Side-chain replacements in a nanobody against a bacterial four helix bundle protein

The target is a four helix bundle protein from bacteria: MGDNSFKTFEDLQCWQACREVRLFIIDIVKSYPKEEKFSIVDNMKRAARSTTQNIAEGFGRFHYRENMQFCRISRGSLFELIDDLITSKDEGFISHENYQHGRDKISNALALLNGYISYLNRCIANNK

The starting binder is a nanobody, numbered sequentially along its chain: EVQLVESGGGLVQPGGSLTLSCAASGFTFSDDVMAWYRQAPGKKRELVAYIFDDGDTDYMDSVKGRFTISRDNAKNSVYLQMNSLRAEDTAVYYCAKGKGLGFFLLSKELDYWGQGTLVTVSS

All structures and changes in binding here come from computation, not measurement.

Step 1. What is the likely effect of Gly102 to Glu with Glu109 to Leu? Both sit in the binder's CDR3 loop, and neither original residue holds a steady contact with the target.

Result: Likely a gain in binding, and this variant becomes the incumbent, the design on which further replacements are made. Glu102 stays free, while Leu109 grazes target Gln13. Binder Ser107 gains hydrogen bonds to target Asp11, though binder Asp53 loses a salt bridge and Leu105 a backbone hydrogen bond. The loop may sit better against Asp11, but neither replacement can be credited alone.

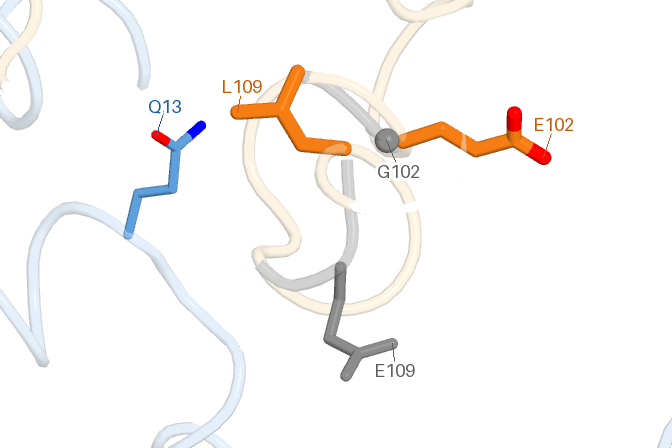
Glu109 to Leu and Gly102 to Glu with target Gln13, the old binder laid onto the new pose, with old side chains gray, new ones orange and target residues blue. Each close-up shows one of several predicted models, with close polar atoms joined by dashes; some don't hold up in repeat predictions, and the text doesn't count them.

Step 2. Binder Phe52, in CDR2, rests against target Ser118 and Arg122. Binder Phe104, in CDR3, covers target Gly115, Tyr116 and Tyr119 and pairs backbones with Gln13. Does Phe52 to Tyr with Phe104 to Ser retain, exceed or fall short of the incumbent's predicted binding?

Result: It falls far short, and no reliable bound arrangement emerges. Serine probably cannot cover the helix surface as a phenyl ring does, although Tyr52 may contribute.

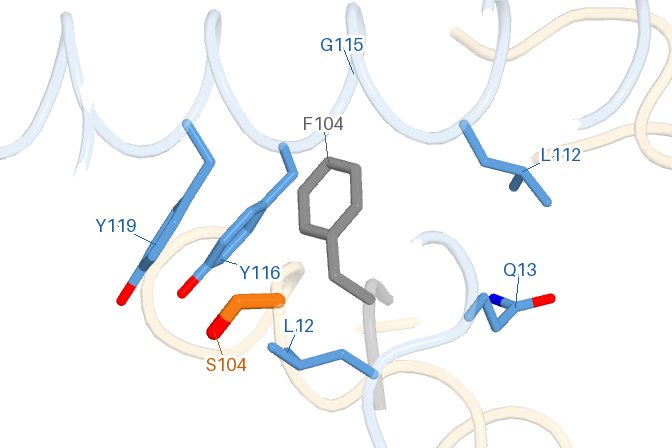
Phe104 to Ser, with target Leu12, Gln13, Leu112, Gly115, Tyr116 and Tyr119.

Step 3. In CDR3, Leu105 lies against target Asp11 and Leu12, and binder Leu109 brushes target Gln13. Would skipping Leu105 to Val with Leu109 to Lys mean missing a better binder?

Result: No, predicted binding declines sharply. Val105 touches target Phe6 and Leu12, and Lys109 finds no lasting partner. The backbones of binder Leu106 and Ser107 release target Asp11, and binder Phe104 leaves target Tyr119, suggesting that the pair unsettles the loop.

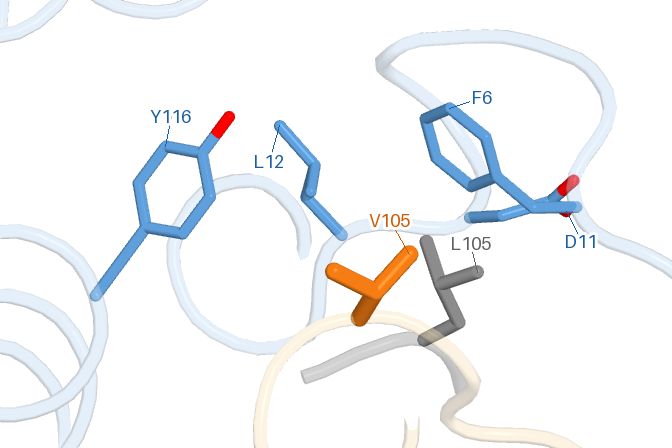
Leu105 to Val, with target Phe6, Asp11, Leu12 and Tyr116.

Step 4. Binder Leu101, also in CDR3, leans on target Tyr119, and binder Leu105 on target Asp11 and Leu12. Does Leu101 to Phe with Leu105 to Val improve binding?

Result: No, it is predicted to bind much worse. Phe101 still meets Tyr119, but Val105 only skims the target. Binder Leu106 and Ser107 lose their hydrogen bonds to Asp11, which seems to outweigh a restored salt bridge from binder Asp53 to target Arg122.

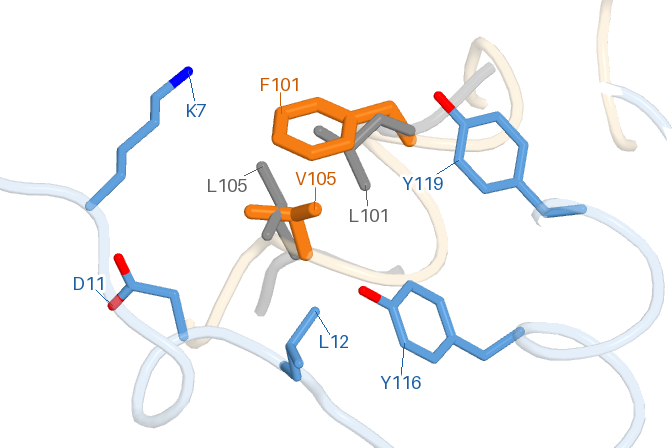
Leu105 to Val and Leu101 to Phe, with target Lys7, Asp11, Leu12, Tyr116 and Tyr119.

Step 5. Binder Leu105 contacts target Asp11 and Leu12, while its neighbor Leu106 touches target Gln13 and shares a backbone hydrogen bond with Asp11. True or false: Leu105 to Gly with Leu106 to Ser strengthens binding.

Result: False; computed binding gets far weaker, and the binder cannot be placed with confidence. Removing both leucines probably costs nonpolar contact and makes the loop more flexible.

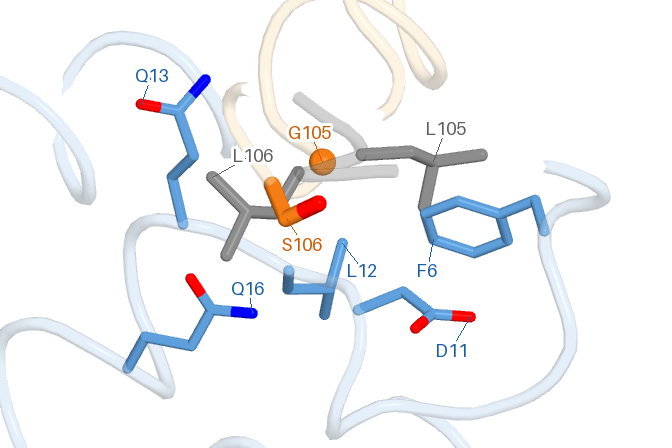
Leu105 to Gly and Leu106 to Ser, with target Phe6, Asp11, Leu12, Gln13 and Gln16.

Step 6. The same two binder leucines lie along target Asp11, Leu12 and Gln13. What is the likely effect of Leu105 to Glu with Leu106 to Tyr?

Result: Likely a loss in binding. Tyr106 keeps the backbone bond to Asp11 and touches target Gln13 and Gln16. Glu105, however, puts a negative charge near that of Asp11, so repulsion is a plausible cause.

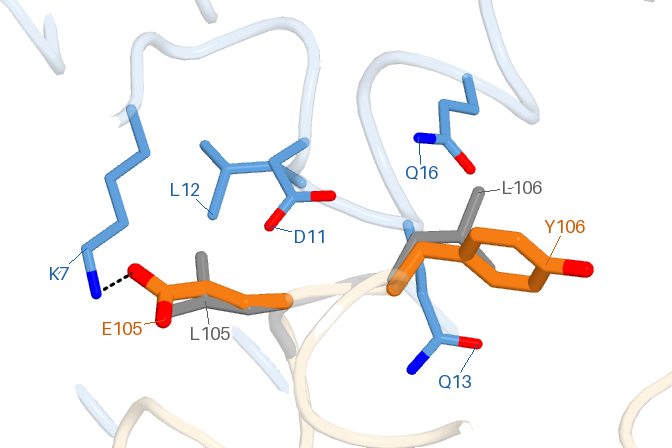
Leu106 to Tyr and Leu105 to Glu, with target Lys7, Asp11, Leu12, Gln13 and Gln16.

Step 7. Binder Asp58, in CDR2, just reaches target Asn114, and binder Leu109 lightly touches target Gln13. Does Asp58 to Ile with Leu109 to Lys retain, exceed or fall short of the incumbent's binding?

Result: It is predicted to fall far short. Ile58 meets target Ser118 and binder Asp53 regains target Arg122, but Lys109 holds nothing. Framework residues Tyr37, Leu47 and Asp61 of the binder lose interactions with target Gln13, Leu112 and Ser107, respectively, which may cost more than the new contacts provide.

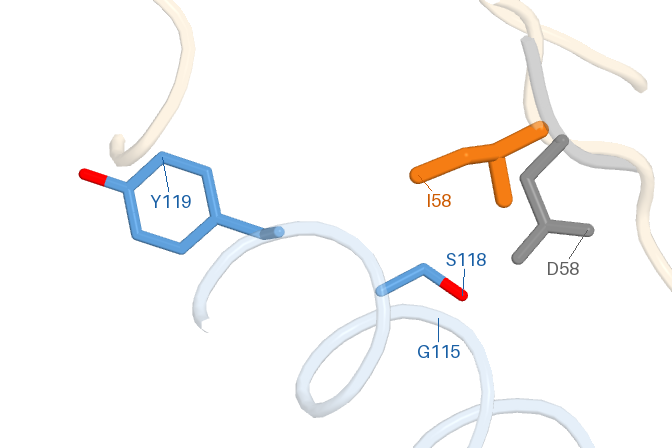
Asp58 to Ile, with target Gly115, Ser118 and Tyr119, the old binder laid onto the new pose.

Step 8. Binder Leu105 sits against target Asp11 and Leu12, and binder Leu106 engages target Asp11 and Gln13. Would passing over Leu105 to Val with Leu106 to Ser mean missing a better binder?

Result: No, modelled binding drops steeply. Val105 touches target Phe6, Asp11 and Leu12 and bonds to Gln13 through its backbone, and binder Leu101 also reaches Phe6. Yet Ser106 makes only glancing contact, and both it and binder Ser107 lack the earlier hydrogen bonds to Asp11. Extra contact nearby apparently does not make up for these.

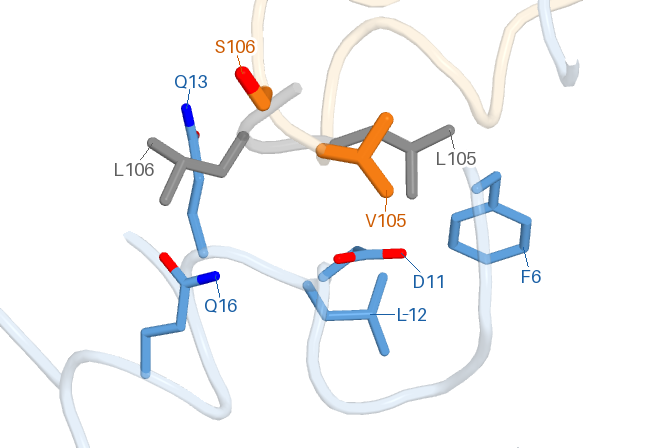
Leu105 to Val and Leu106 to Ser, with target Phe6, Asp11, Leu12, Gln13 and Gln16.

Step 9. Binder Phe52 covers target Ser118 and Arg122, and binder Leu105 meets target Asp11 and Leu12. Does Phe52 to Gly with Leu105 to Ile make the nanobody bind better?

Result: No, it is expected to bind far worse, with no trustworthy model of the complex. Losing the ring or branching closer to the backbone at position 105 could each be responsible.

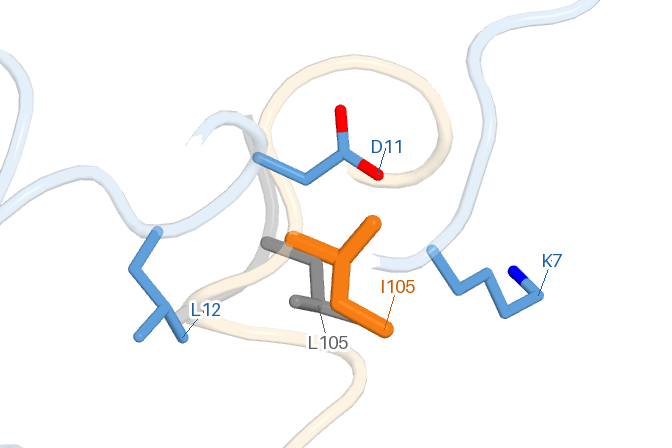
Leu105 to Ile, with target Lys7, Asp11 and Leu12.

Step 10. The ring of binder Phe104 lies over target Gly115, Tyr116 and Tyr119, and binder Leu105 adjoins target Asp11 and Leu12. True or false: Phe104 to Ile with Leu105 to Asn strengthens binding.

Result: False; predicted binding is much weaker, and the binder's placement is uncertain. Isoleucine lacks the ring's broad face and asparagine is polar, so either may spoil the fit.

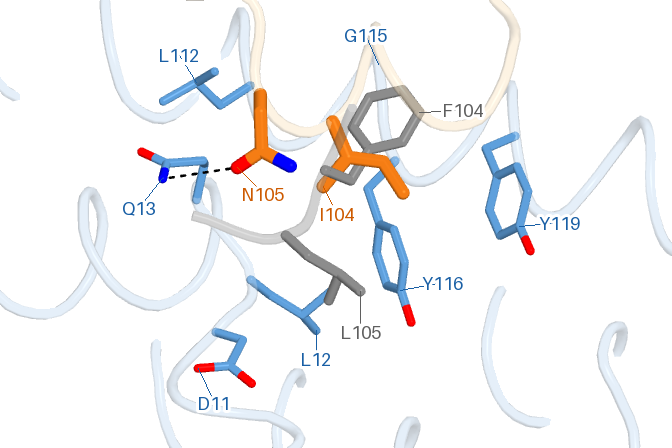
Phe104 to Ile and Leu105 to Asn, with target Asp11, Leu12, Gln13, Gly115, Tyr116 and Tyr119.

Step 11. Binder Tyr50, in CDR2, rests on target Gly115 and hydrogen bonds to its backbone. In CDR3, the backbone of Phe103 bonds to target Gln13. What is the likely effect of Tyr50 to Phe with Phe103 to Val?

Result: Likely a large loss in binding, with no dependable structure to inspect. Phe50 lacks the hydroxyl needed for the bond to Gly115, a possible cause, though Val103 may also reshape the loop.

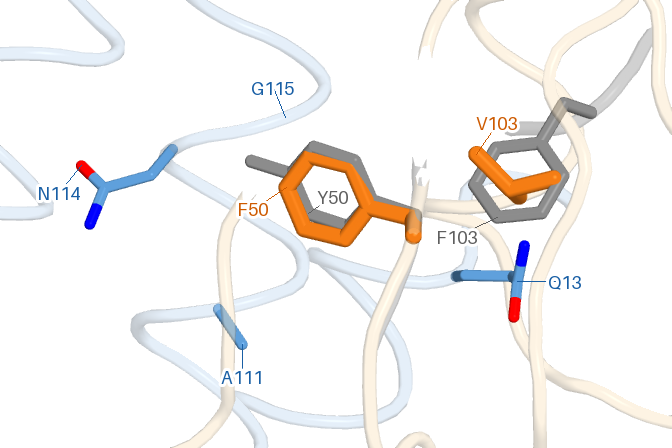
Tyr50 to Phe and Phe103 to Val, with target Gln13, Ala111, Asn114 and Gly115, the variant laid onto the earlier design's pose.

Step 12. Binder Phe29, in CDR1, has no stable target contact, while binder Leu106 pairs backbones with target Asp11 and touches Gln13. Does Phe29 to Ile with Leu106 to Val retain, exceed or fall short of the incumbent's predicted binding?

Result: It exceeds it and becomes the incumbent. Ile29 remains out of contact, and binder Asp61 no longer presses against target Ser107. Val106 keeps both of leucine's interactions and adds target Gln16. Valine favors an extended backbone, which may suit this pairing, but its effect cannot be separated from that of Ile29.

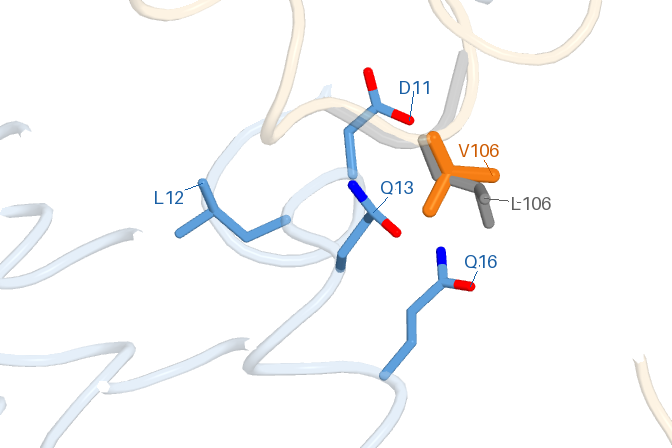
Leu106 to Val, with target Asp11, Leu12, Gln13 and Gln16.

Step 13. Binder Tyr59, in CDR2, has no regular target partner, and binder Leu109 now rests against target Gln13. Would leaving out Tyr59 to Trp with Leu109 to Tyr mean missing a better binder?

Result: No, predicted binding declines greatly. Trp59 stays free, while Tyr109 touches and hydrogen bonds to target Asp11. The binder shifts, gaining CDR3 contacts but breaking those of its Tyr37, Lys44 and Leu47 with target Gln13, Glu20 and Ala111. The loop's gains seem to come at the framework's expense.

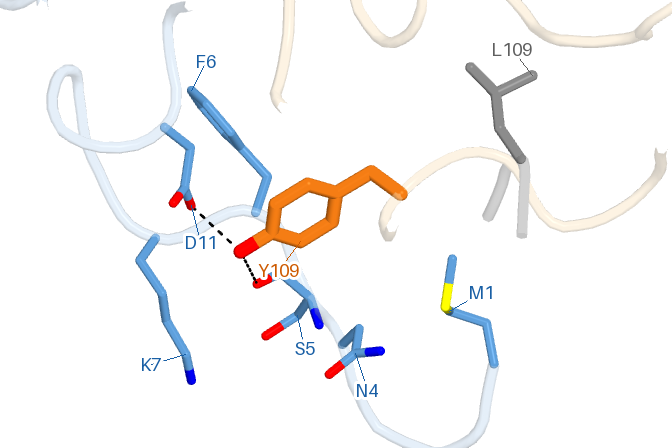
Leu109 to Tyr, with target Met1, Asn4, Ser5, Phe6, Lys7 and Asp11, the old binder laid onto the new pose.

Step 14. Binder Val106 bonds to target Asp11 and touches Gln13 and Gln16, and binder Leu109 also meets Gln13. Does Val106 to Ile with Leu109 to Lys improve binding?

Result: No, computed binding is far worse. Ile106 keeps valine's contacts and also leans on Asp11, but Lys109 leaves Gln13, and binder Ser107 loses its hydrogen bonds to Asp11. Lys109 has now accompanied large losses with different partners, making it the likelier cause.

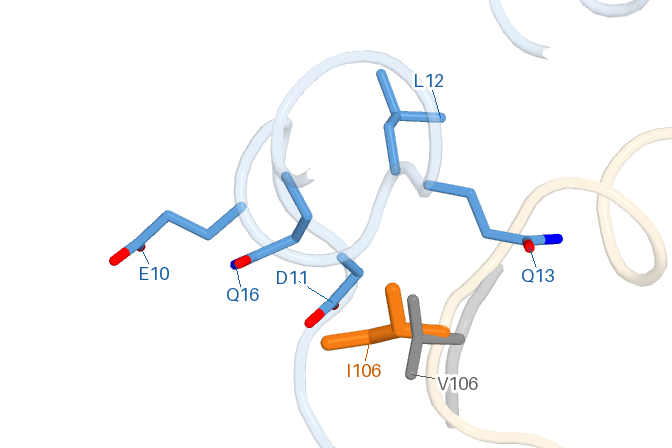
Val106 to Ile, with target Glu10, Asp11, Leu12, Gln13 and Gln16.

Step 15. In CDR3, Lys108 makes no persistent target contact, while Leu109 lies against target Gln13. True or false: Lys108 to Gly with Leu109 to Lys strengthens binding.

Result: False; binding is predicted to weaken greatly. Neither new residue engages the target. Binder Val106 gains contact with target Asp11, but the framework interactions lost in step 13 break again. Leu109 may help seat loop and framework together, although glycine's flexibility could also matter.

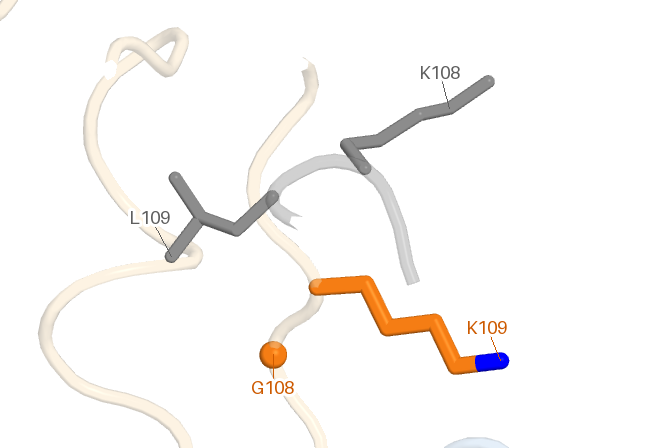
Leu109 to Lys and Lys108 to Gly, the old binder laid onto the new pose, with no target residue near enough to draw.

Step 16. Neither Val33 in CDR1 nor Leu110 in CDR3 consistently touches the target. What is the likely effect of Val33 to Ile with Leu110 to Glu?

Result: Likely a gain in binding, and the variant becomes the incumbent. Neither new residue forms a steady contact, so the contacts do not explain the improvement.

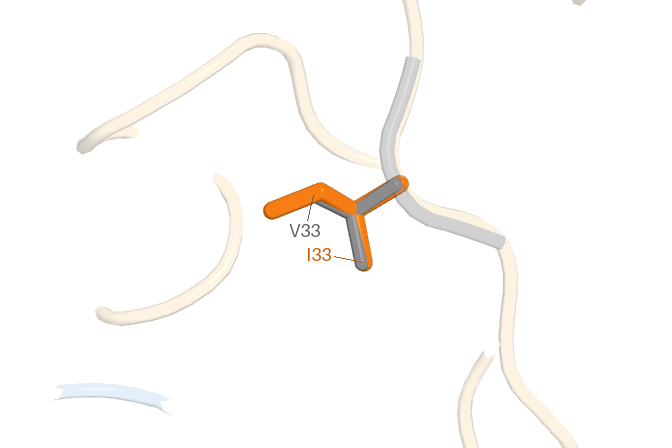
Val33 to Ile, with no target residue near enough to draw.

Step 17. Binder Asp56, in CDR2, forms a salt bridge with target Arg122, and the backbone of binder Phe103 bonds to target Gln13. Does Asp56 to Trp with Phe103 to Gln retain, exceed or fall short of the incumbent's predicted binding?

Result: It falls far short, and the incumbent stays. Gln103 preserves the backbone bond, while Trp56 trades the salt bridge for contact with target Ser118. The lost charge pairing is a likely cause, though removing the Phe103 ring may contribute.

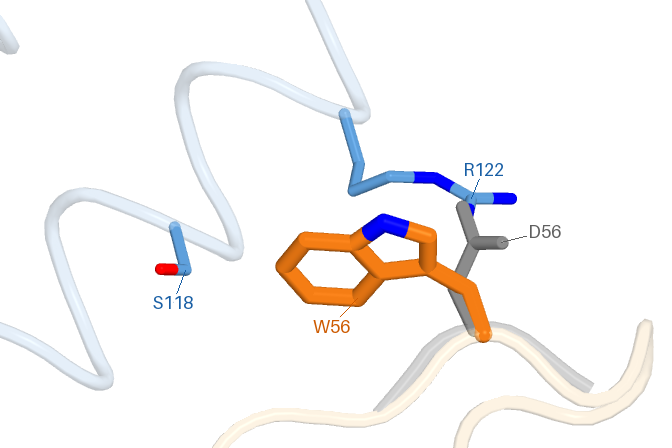
Asp56 to Trp, with target Ser118 and Arg122, the old binder laid onto the new pose.

The best design overall comes from step 16 and carries Phe29 to Ile, Val33 to Ile, Gly102 to Glu, Leu106 to Val, Glu109 to Leu and Leu110 to Glu. Its interface is modelled with confidence, and it is predicted to bind far better than the start: EVQLVESGGGLVQPGGSLTLSCAASGFTISDDIMAWYRQAPGKKRELVAYIFDDGDTDYMDSVKGRFTISRDNAKNSVYLQMNSLRAEDTAVYYCAKGKGLEFFLVSKLEDYWGQGTLVTVSS

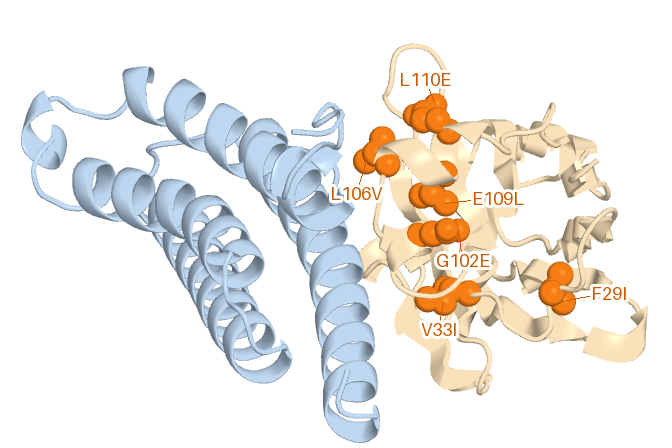
The final complex, target pale blue and binder pale orange, with side chains that differ from the start as orange spheres.

What does this target want from a binder? Along target Asp11 to Gln16, the predictions favor a CDR3 held by backbone hydrogen bonds from binder Phe103, Phe104, Val106 and Ser107, with the serine's hydroxyl also reaching Asp11. They favor nonpolar side chains alongside: leucine at binder positions 105 and 109, and valine at 106.

On the target helix from Ala111 to Arg122, they favor aromatic rings at binder positions 52 and 104, a hydrogen-bonding tyrosine at 50, and acidic residues at 54 and 56 facing Arg122. The binder's framework also takes part, through Tyr37 bonded to target Gln13, Lys44 paired with target Glu20, Leu47 against target Ala111 and Leu112, and Asp61 at target Ser107.

The predictions disfavor lysine at binder position 109, negative charge beside target Asp11, removal of the interface rings, and new contacts gained at the cost of the framework's hold or the Asp11 hydrogen bonds. Every variant replacing Leu105 fares worse, even with valine or isoleucine. Because all replacements come in pairs, each preference for a single position remains an inference.